The target was a winged helix-turn-helix domain-containing protein from Muribaculum intestinale. The site covered a helix and loop running from K84 to L96, flanked by K14, E17 and S18 and by the helical residues D100, K103 and V104. The binder was an antibody Fv. Everything here, structures and outcomes alike, was predicted computationally and was not tested by experiment.

Target sequence: MVPIFTKFFYPVLKFLESGTVQNLKSAVLYVSDYFNLSDEDCQEKIKSGRATKVYDRVQWTMTYLKAAGLIISPKRGRYVITSKGKEVLNSDVTELNQKDLCKVSPEFEDFFHGKN

Starting design: VH: QVQLVQSGAEVKKPGSSVKVSCKASGGSISSATIGWVRQAPGQGLEWVGSVYPLLDRTNYARKFQGRVTITADKSSNIAYMELTSLRFEDTAVYYCARLNRVYSPSRGRSLSLGYHVWGQGTTVTVSS VL: QSALTQPPSASGSPGQSVTISCTGTYNDIGTNNYVSWYQQHAGKVPKLMIFEVSFRPSGVPDRFSGSKSGNTASLTVSGLQAEDEADYYCSSRDSITKARVFGGGTKLTVL

Predicted starting complex, target first:
């Protein structure tokens, strides 16, 4: 089954750890393998039917990680990790949540609370 | 080179508390895991817990849950371990140690380095 | 949280090879690659010898090697030397709790 949204934060950031520029399709392939998703899981749609759940959650994850300053988007649909993002990966931590993003980024807390 | 220097030896009575400090130099503690490991006389290494200061995330061995508090002050670059309700069995050398991950271009991934920097140890003696 | 099991002692003559085992569970050794090995001489602080199962930190001789199979990790010391006489501890991280755990230690004697 497709994991809940916050479960995507760590594997998406980890996918970008090399520092190379990446796109959403490559991130979706990486996290699908990371979660060992079935073909059925990868084809499951959001309620509107406009995207798969996996694609939608990866896309929102990029938005959250960017708002937290852990990645940047040098070009639409392209993403690269920042030095702050690499710092988060420098520990034994293998899971991230929204509180973690708030702790590393005051800007993310404002972004998130403004969205409430 | 990161170095860890711990506070001096402590002699405590049963039921009291101890707070051991671990000051880093040559590098920040904020983006690394600081672990605490103890060794009772003639015994092996025992993990107490850890803190990752950047995310203010702690983890404690079940045995110490409720009696240990591990903190870090990022501005002073000092980590602390406080152990309460001390017992005779808590007599040990307490080490702090630093662990982080490093991206390896040759491996194409990050590697978890283990506890690669250790403090000198702090002897805590619990006696009446 | 389960302890990692090591033999309490091991021995070998100079120039020989000795292997120290470290047996855990699926959750602490089987599923992940966070096994590390530490050497401790009497009265000294522990020193990292192996991390991530088989990697050596800078300055650790290549006669120290690590591996794992299933739920068992191994440290092999080849070309045994007198200074290798020490206590050796394995460690790993539980994949569920994220807590670290150490083995009970192995006293290596060089005959």
């Amino acid at each position: 089954m497709v994991p809940i949204f916050t479960k995507f934060f760590y594997p998406v950031l980890k996918f970008l750890e090399s520092g190379t520029v990446q796109n959403l399709k490559s991130a979706v392939l990486y996290v699908s393998d990371y979660f060992n998703l079935s073909d059925e899981d990868c084809q499951e749609k959001i309620k509107s039917g406009r995207a798969t759940k996996v694609y939608d959650r990866v896309q929102w994850t990029m938005t959250y990680l960017k708002a937290a300053g852990l990645i940047i988007s040098p070009k639409r649909g392209r993403y690269v990790i920042t030095s702050k993002g690499k710092e988060v990966l420098n520990s034994d931590v293998t899971e991230l949540n929204q509180k973690d993003l708030c702790k590393v980024s005051p800007e993310f807390e404002d972004f998130f609370h403004g969205k409430n | 080179q990161v170095q860890l220097v711990q506070s001096g030896a402590e002699v405590k009575k049963p039921g009291s508390s101890v707070k051991v400090s671990c000051k880093a130099s040559g590098g920040s503690i904020s983006s690394a895991t600081i672990g605490w490991v103890r060794q009772a006389p003639g015994q092996g290494l025992e993990w107490v817990g850890s803190v990752y200061p950047l995310l203010d995330r702690t983890n404690y061995a079940r045995k110490f849950q409720g009696r240990v508090t591990i903190t870090a002050d990022k501005s002073s670059n000092i980590a602390y371990m406080e152990l309460t309700s001390l017992r005779f069995e808590d007599t040990a050398v307490y080490y702090c140690a630093r662990l982080n991950r490093v991206y390896s271009p040759s491996r194409g991934r990050s590697l978890s380095l283990g506890y690669h920097v250790w403090g000198q140890g702090t002897t805590v003696t619990v006696s009446s | 949280q389960s302890a990692l099991t090591q033999p309490p002692s091991a021995s070998g003559s100079p120039g020989q090879s000795v292997t120290i085992s470290c047996t855990g569970t699926y959750n602490d050794i089987g599923t992940n690659n966070y096994v590390s090995w530490y050497q401790q001489h009497a009265g000294k602080v522990p020193k990292l010898m192996i991390f991530e199962v088989s990697f050596r930190p800078s300055g650790v001789p290549d006669r120290f090697s690590g591996s794992k199979s299933g739920n068992t990790a191994s440290l092999t010391v080849s070309g045994l030397q007198a200074e290798d006489e020490a206590d050796y501890y394995c460690s790993s991280r539980d994949s569920i709790t994220k807590a670290r755990v150490f083995g009970g230690g192995t006293k290596l004697t060089v005959l």

Heavy-chain residues carry the prefix H:, light-chain residues L:, and target residues none; numbering is sequential along each chain. Each round was built on, and compared with, the best design so far, called the baseline.

The first round, H:L54T + H:R101M + L:R100K, ranked level with the baseline and was not kept. In CDR-H2, H:T54 traded leucine's packing against E87, V88 and V104 for a hydrogen bond to E87. In CDR-H3, H:M101 still lay against N90 and S91, but gave up hydrogen bonds to Y10 and the N90 backbone. In CDR-L3, L:K100 lost the salt bridge to D92. Removing the positive charge of H:R101 from beside K14 may have offset these losses.

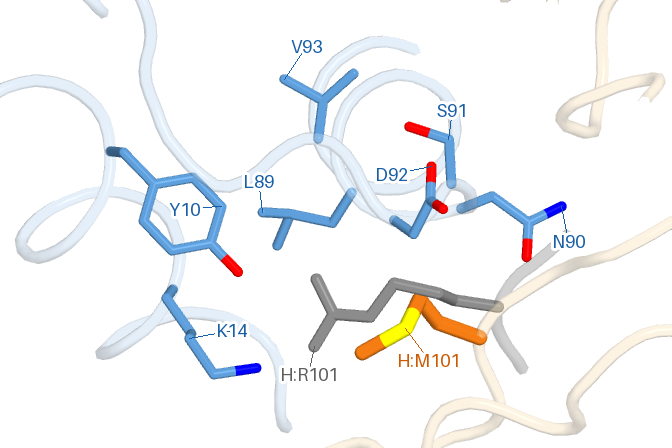
H:R101M near Y10, K14, N90 and S91, with the old side chain gray, the new one orange and target residues blue. Dashes in these pictures mark polar contacts in a single prediction; the discussion ignores those that don't recur across predictions.

H:S31L + H:L54E + L:R93V was predicted to impair binding severely. H:S31 in CDR-H1 had rested against E87, and L:R93 in CDR-L3 had hydrogen-bonded to the D92 backbone. The variant had no reliable pose, so the cause was uncertain. One plausible problem was the glutamate at H:54, which would bring a negative charge next to E87 and the hydrophobic V88 and V104.

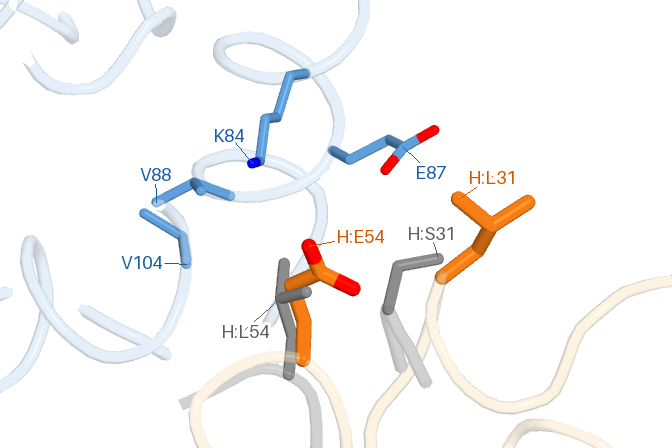
H:L54E and H:S31L with K84, E87, V88 and V104.

With H:R101K + H:S112K + L:R100S, the ranking hardly moved and the baseline stayed. H:K101 lay against N90 and hydrogen-bonded to the S91 backbone. L:S100 let go of D92, while H:K112 in CDR-H3 formed a salt bridge to it in place of serine's hydrogen bond. This suggested that either chain could supply the positive partner for D92.

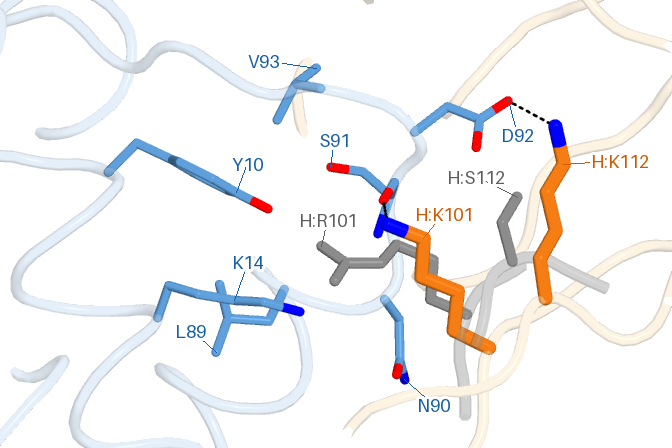
H:R101K and H:S112K with N90, S91, D92 and nearby target residues.

H:L99A + L:K98L also made no appreciable difference and was set aside. H:L99 in CDR-H3 had only grazed N90 and D92, and the alanine still grazed N90. In CDR-L3, either side chain at L:98 merely brushed T94, so there was probably little to lose.

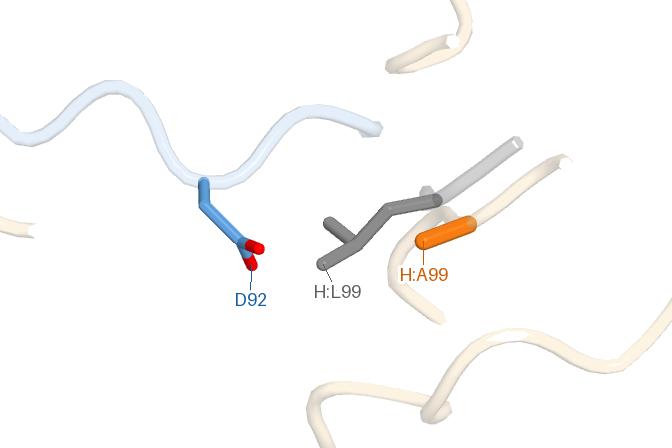
H:L99A beside D92.

A round confined to CDR-H3, H:L99I + H:N100G + H:S110V, ranked far lower and gave no dependable model of the complex. Although H:L99 was peripheral, H:N100 had packed against N90, and H:S110 had hydrogen-bonded to E17 through both side chain and backbone. Valine has no hydroxyl to offer a carboxylate, but a change in loop shape from any of these mutations was also possible.

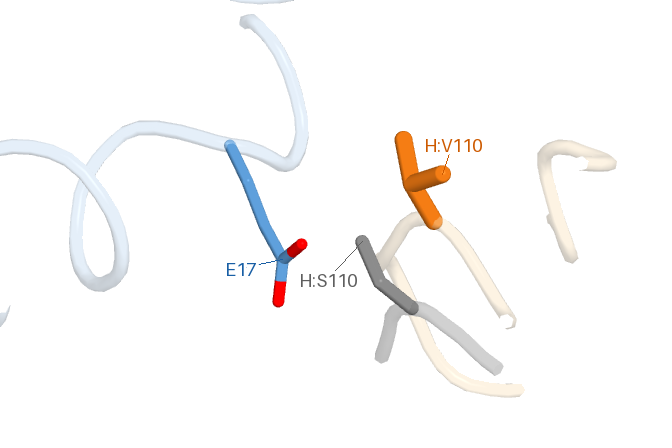
H:S110V beside E17.

H:R101K + H:R109K, both in CDR-H3, left predicted binding essentially unchanged and was not adopted. H:K101 lost the hydrogen bond to Y10 and the close approach to K14, kept its contacts with N90 and S91, and added a hydrogen bond to the S91 backbone. It looked like an even trade. H:109 only skimmed E17, whether arginine or lysine.

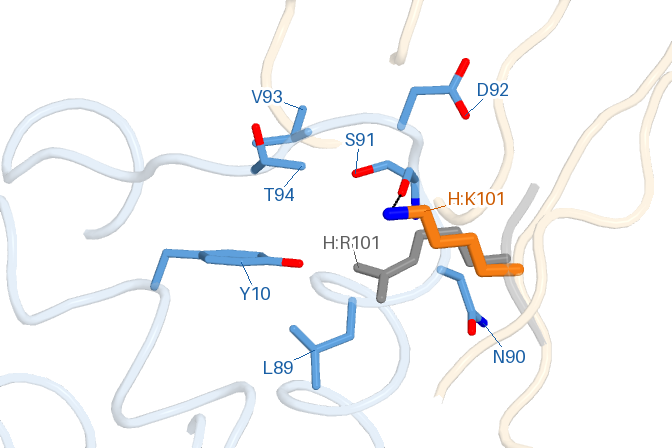
H:R101K with Y10, N90, S91 and neighboring target residues.

Next, H:Y52H + L:Y34D + L:R93V ranked about the same as the baseline, which was retained. In CDR-H2, H:H52 preserved tyrosine's hydrogen bonds to the E87 and V88 backbone but no longer reached V93. L:V93 lost the hydrogen bond to D92, and L:D34 in CDR-L1 placed a like charge near that aspartate. New packing of H:L55 against V88 and L96 may have compensated. Evidently, valine at L:93 could be accommodated.

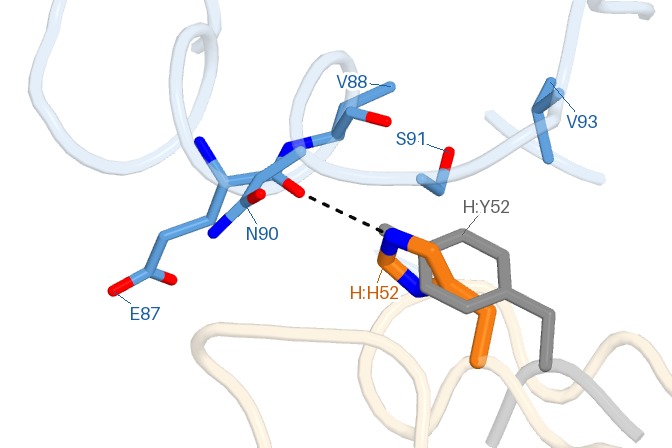
H:Y52H with E87, V88, S91 and V93.

Predicted binding fell sharply with H:D56P + H:S110D + L:R93V, and no convincing pose emerged. H:D56 in CDR-H2 had lain against K103, and proline could have distorted that loop. Aspartate at H:110 would face E17 with a like charge where serine had offered a hydrogen bond. These were likelier causes than L:R93V, which the previous round had tolerated.

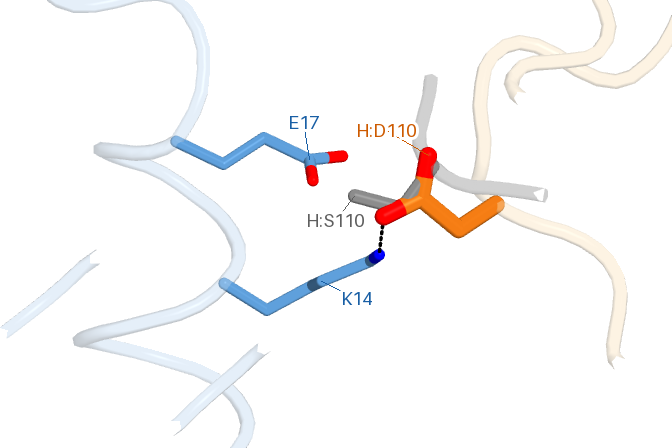
H:S110D with K14 and E17.

H:L55P + H:R57H + L:R100L likewise ranked far below the baseline. In CDR-H2, H:L55 had packed against V93 and D100 and made a backbone hydrogen bond to K103. H:R57 had touched V93, hydrogen-bonded to the E95 backbone and paired with D100. The variant could not be placed with confidence, but proline restricts the backbone, histidine is shorter than arginine and mostly neutral, and leucine at L:100 cannot form a salt bridge to D92.

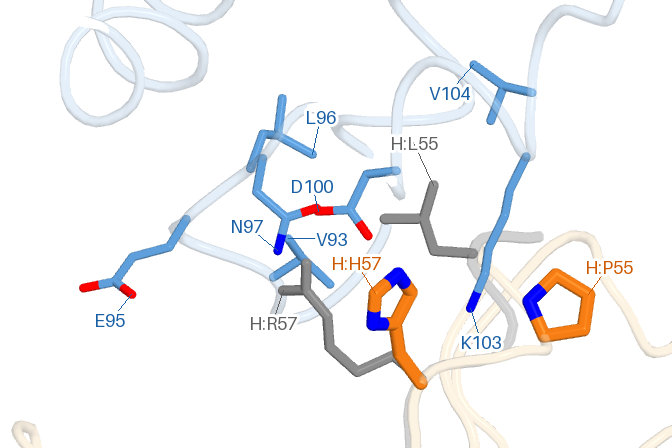
H:L55P and H:R57H, laid onto the earlier design's pose, with V93, E95, D100 and K103.

H:S31A + H:L54F + H:L55V was predicted to impair binding. H:A31 left E87 and only brushed N90. H:F54 touched the same residues as leucine had, while the shorter H:V55 kept D100 and K103 but lost V93. The losses pointed toward H:31 and H:55, although a poorer fit of the bulky ring could not be excluded.

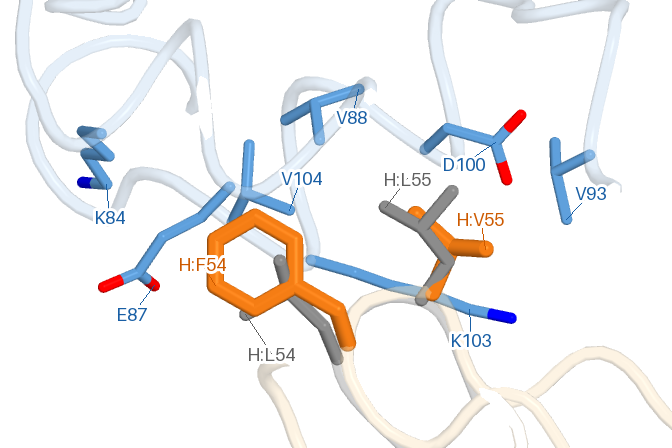
H:L54F and H:L55V with E87, V88, V93, D100 and V104.

The pair H:N100E + H:S110V ranked much lower, with no trustworthy pose. It put a charge where asparagine had packed against N90, and again removed the hydroxyl facing E17. Every replacement of H:S110 had now accompanied a large drop, which suggested that the serine mattered, though it was never changed alone.

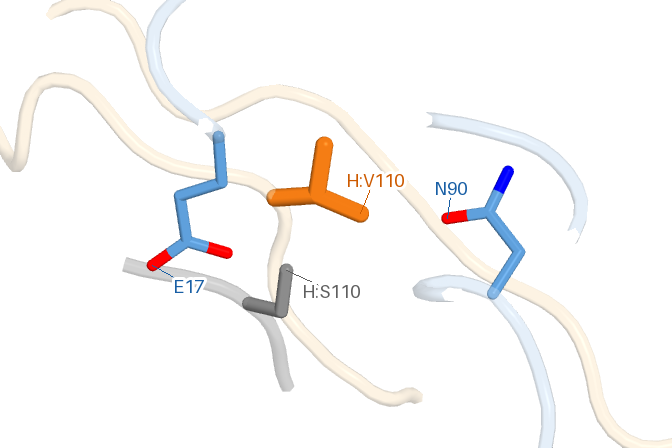
H:S110V with E17 and N90.

For H:S31A + L:R100K, predicted binding was weaker and the pose uncertain. The original residues had contacted E87 and D92, respectively. L:R100K had been tolerated in the first round, whereas every variant altering H:S31 had ranked lower. Suspicion therefore fell on the loss of that small polar side chain, though the mutations might have acted together.

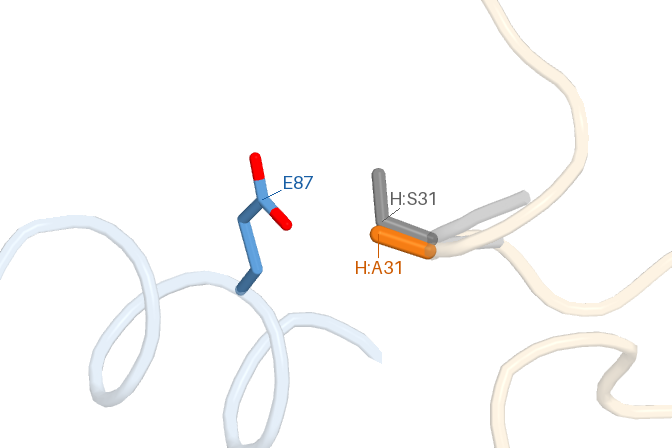
H:S31A beside E87.

H:Y52F + H:R101K + L:F55I was predicted to improve binding and became the baseline. Without the hydroxyl, H:F52 lost the hydrogen bonds to the E87 and V88 backbone, but it packed against V88 as well as S91 and V93. A nonpolar ring plausibly suited those valines. H:K101 again bonded to the S91 backbone and avoided K14, while L:55 in CDR-L2 made no consistent contact before or after. Because H:R101K had appeared in level rounds, the gain may have depended on the other mutations or on the combination.

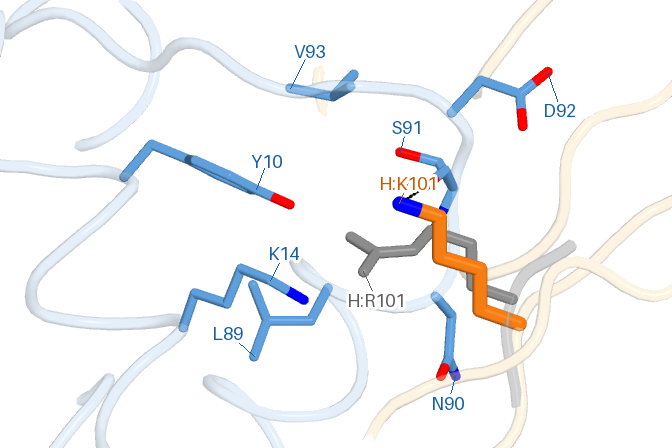
H:R101K with Y10, K14, N90 and S91.

On this baseline, H:F52H + H:L55P + H:L99G ranked far lower and yielded no reliable pose. It replaced the ring against V88, S91 and V93, the leucine against V93 and D100, and the peripheral H:L99. Histidine at H:52 and alanine at H:99 had been tolerated earlier, so the proline was the leading suspect, although glycine might also have loosened CDR-H3.

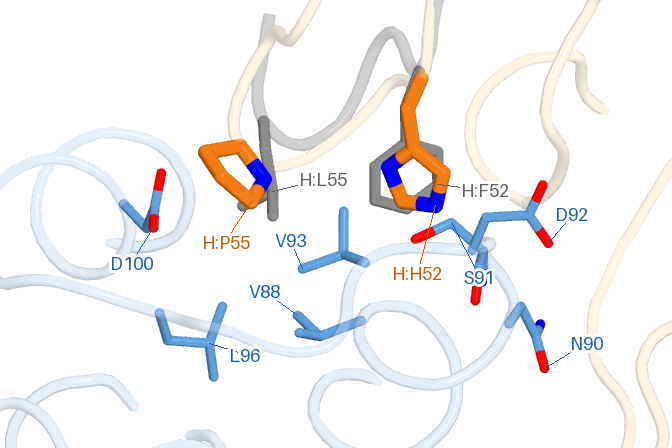
H:L55P and H:F52H, laid onto the earlier design's pose, with V88, S91, V93 and D100.

H:Y103R + L:R100M ranked lower than the baseline. H:Y103 in CDR-H3 had packed against E17 and S18, and arginine only grazed them, forming no salt bridge despite its complementary charge. L:M100 lost D92, with no new positive partner to replace it, and H:K101 lost its backbone hydrogen bond to N90. Either mutation could have contributed.

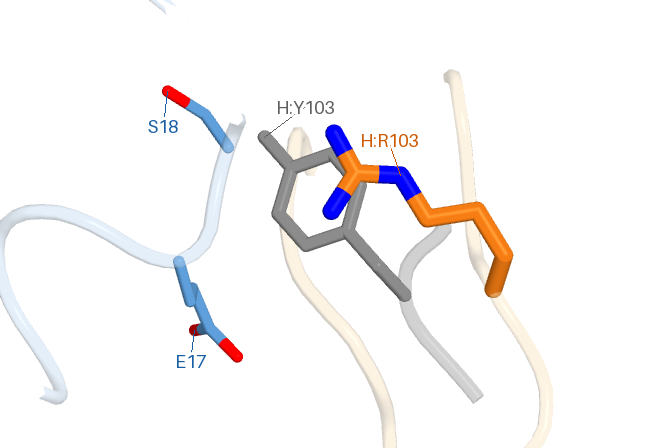
H:Y103R with E17 and S18.

H:N100G + L:P57A ranked higher and was carried forward. H:N100 had only brushed N90 in this baseline, and neither the glycine nor L:57 in CDR-L2 held a consistent contact. Elsewhere, H:F52 gained packing against N90, H:L99 against D92 and L:K98 against V93, while H:K101 lost its backbone bond to N90. The effect seemed indirect, perhaps a resettling of the loops, and could not be assigned to one mutation. It also suggested that the earlier drop involving H:N100G owed more to the mutations that accompanied it.

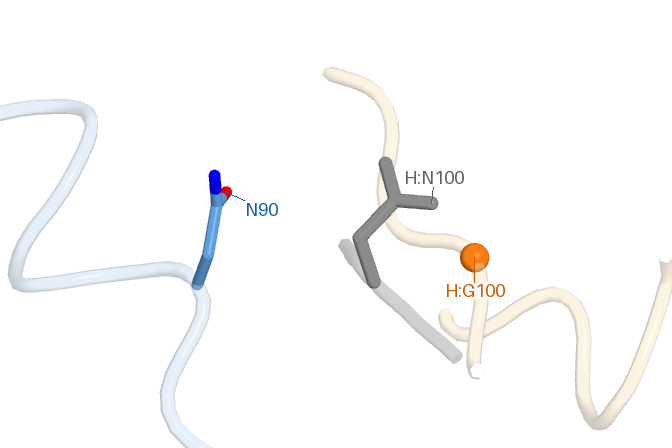
H:N100G beside N90.

That design was the best overall. It carried H:Y52F + H:N100G + H:R101K + L:F55I + L:P57A, ranked far higher than the start, and had a confidently predicted interface.

Final design: VH: QVQLVQSGAEVKKPGSSVKVSCKASGGSISSATIGWVRQAPGQGLEWVGSVFPLLDRTNYARKFQGRVTITADKSSNIAYMELTSLRFEDTAVYYCARLGKVYSPSRGRSLSLGYHVWGQGTTVTVSS VL: QSALTQPPSASGSPGQSVTISCTGTYNDIGTNNYVSWYQQHAGKVPKLMIFEVSIRASGVPDRFSGSKSGNTASLTVSGLQAEDEADYYCSSRDSITKARVFGGGTKLTVL

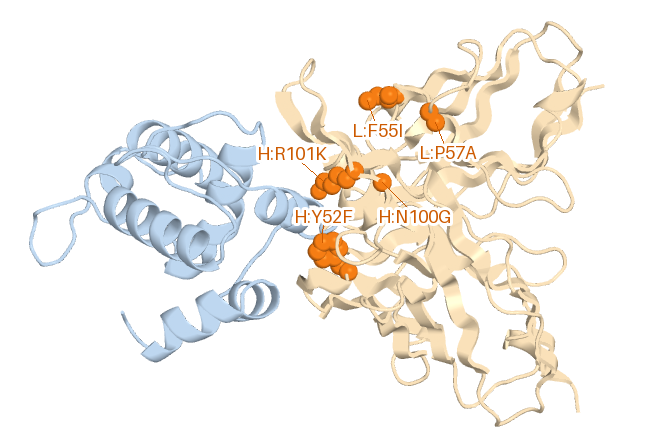
The final complex, with the target pale blue, the binder pale orange and side chains differing from the start shown as orange spheres.

Since mutations always came in groups, the preferences at single positions remained inferences. The predictions favored nonpolar packing from CDR-H2: H:F52 against N90 and S91, H:L54 against K84, E87, V88 and V104, and H:L55 against D100. They favored positive partners for the aspartates, with H:R57 at D100 and L:R93 and L:R100 at D92, although the partners of D92 were partly replaceable. Small polar side chains suited H:31 at E87 and H:110 at E17, alongside an aromatic H:103 over E17 and S18, lysine at H:101 along N90 and S91, and glycine at H:100. They argued against proline at H:55 or H:56, acidic side chains at H:54, H:100 or H:110, and giving up either serine for a nonpolar residue.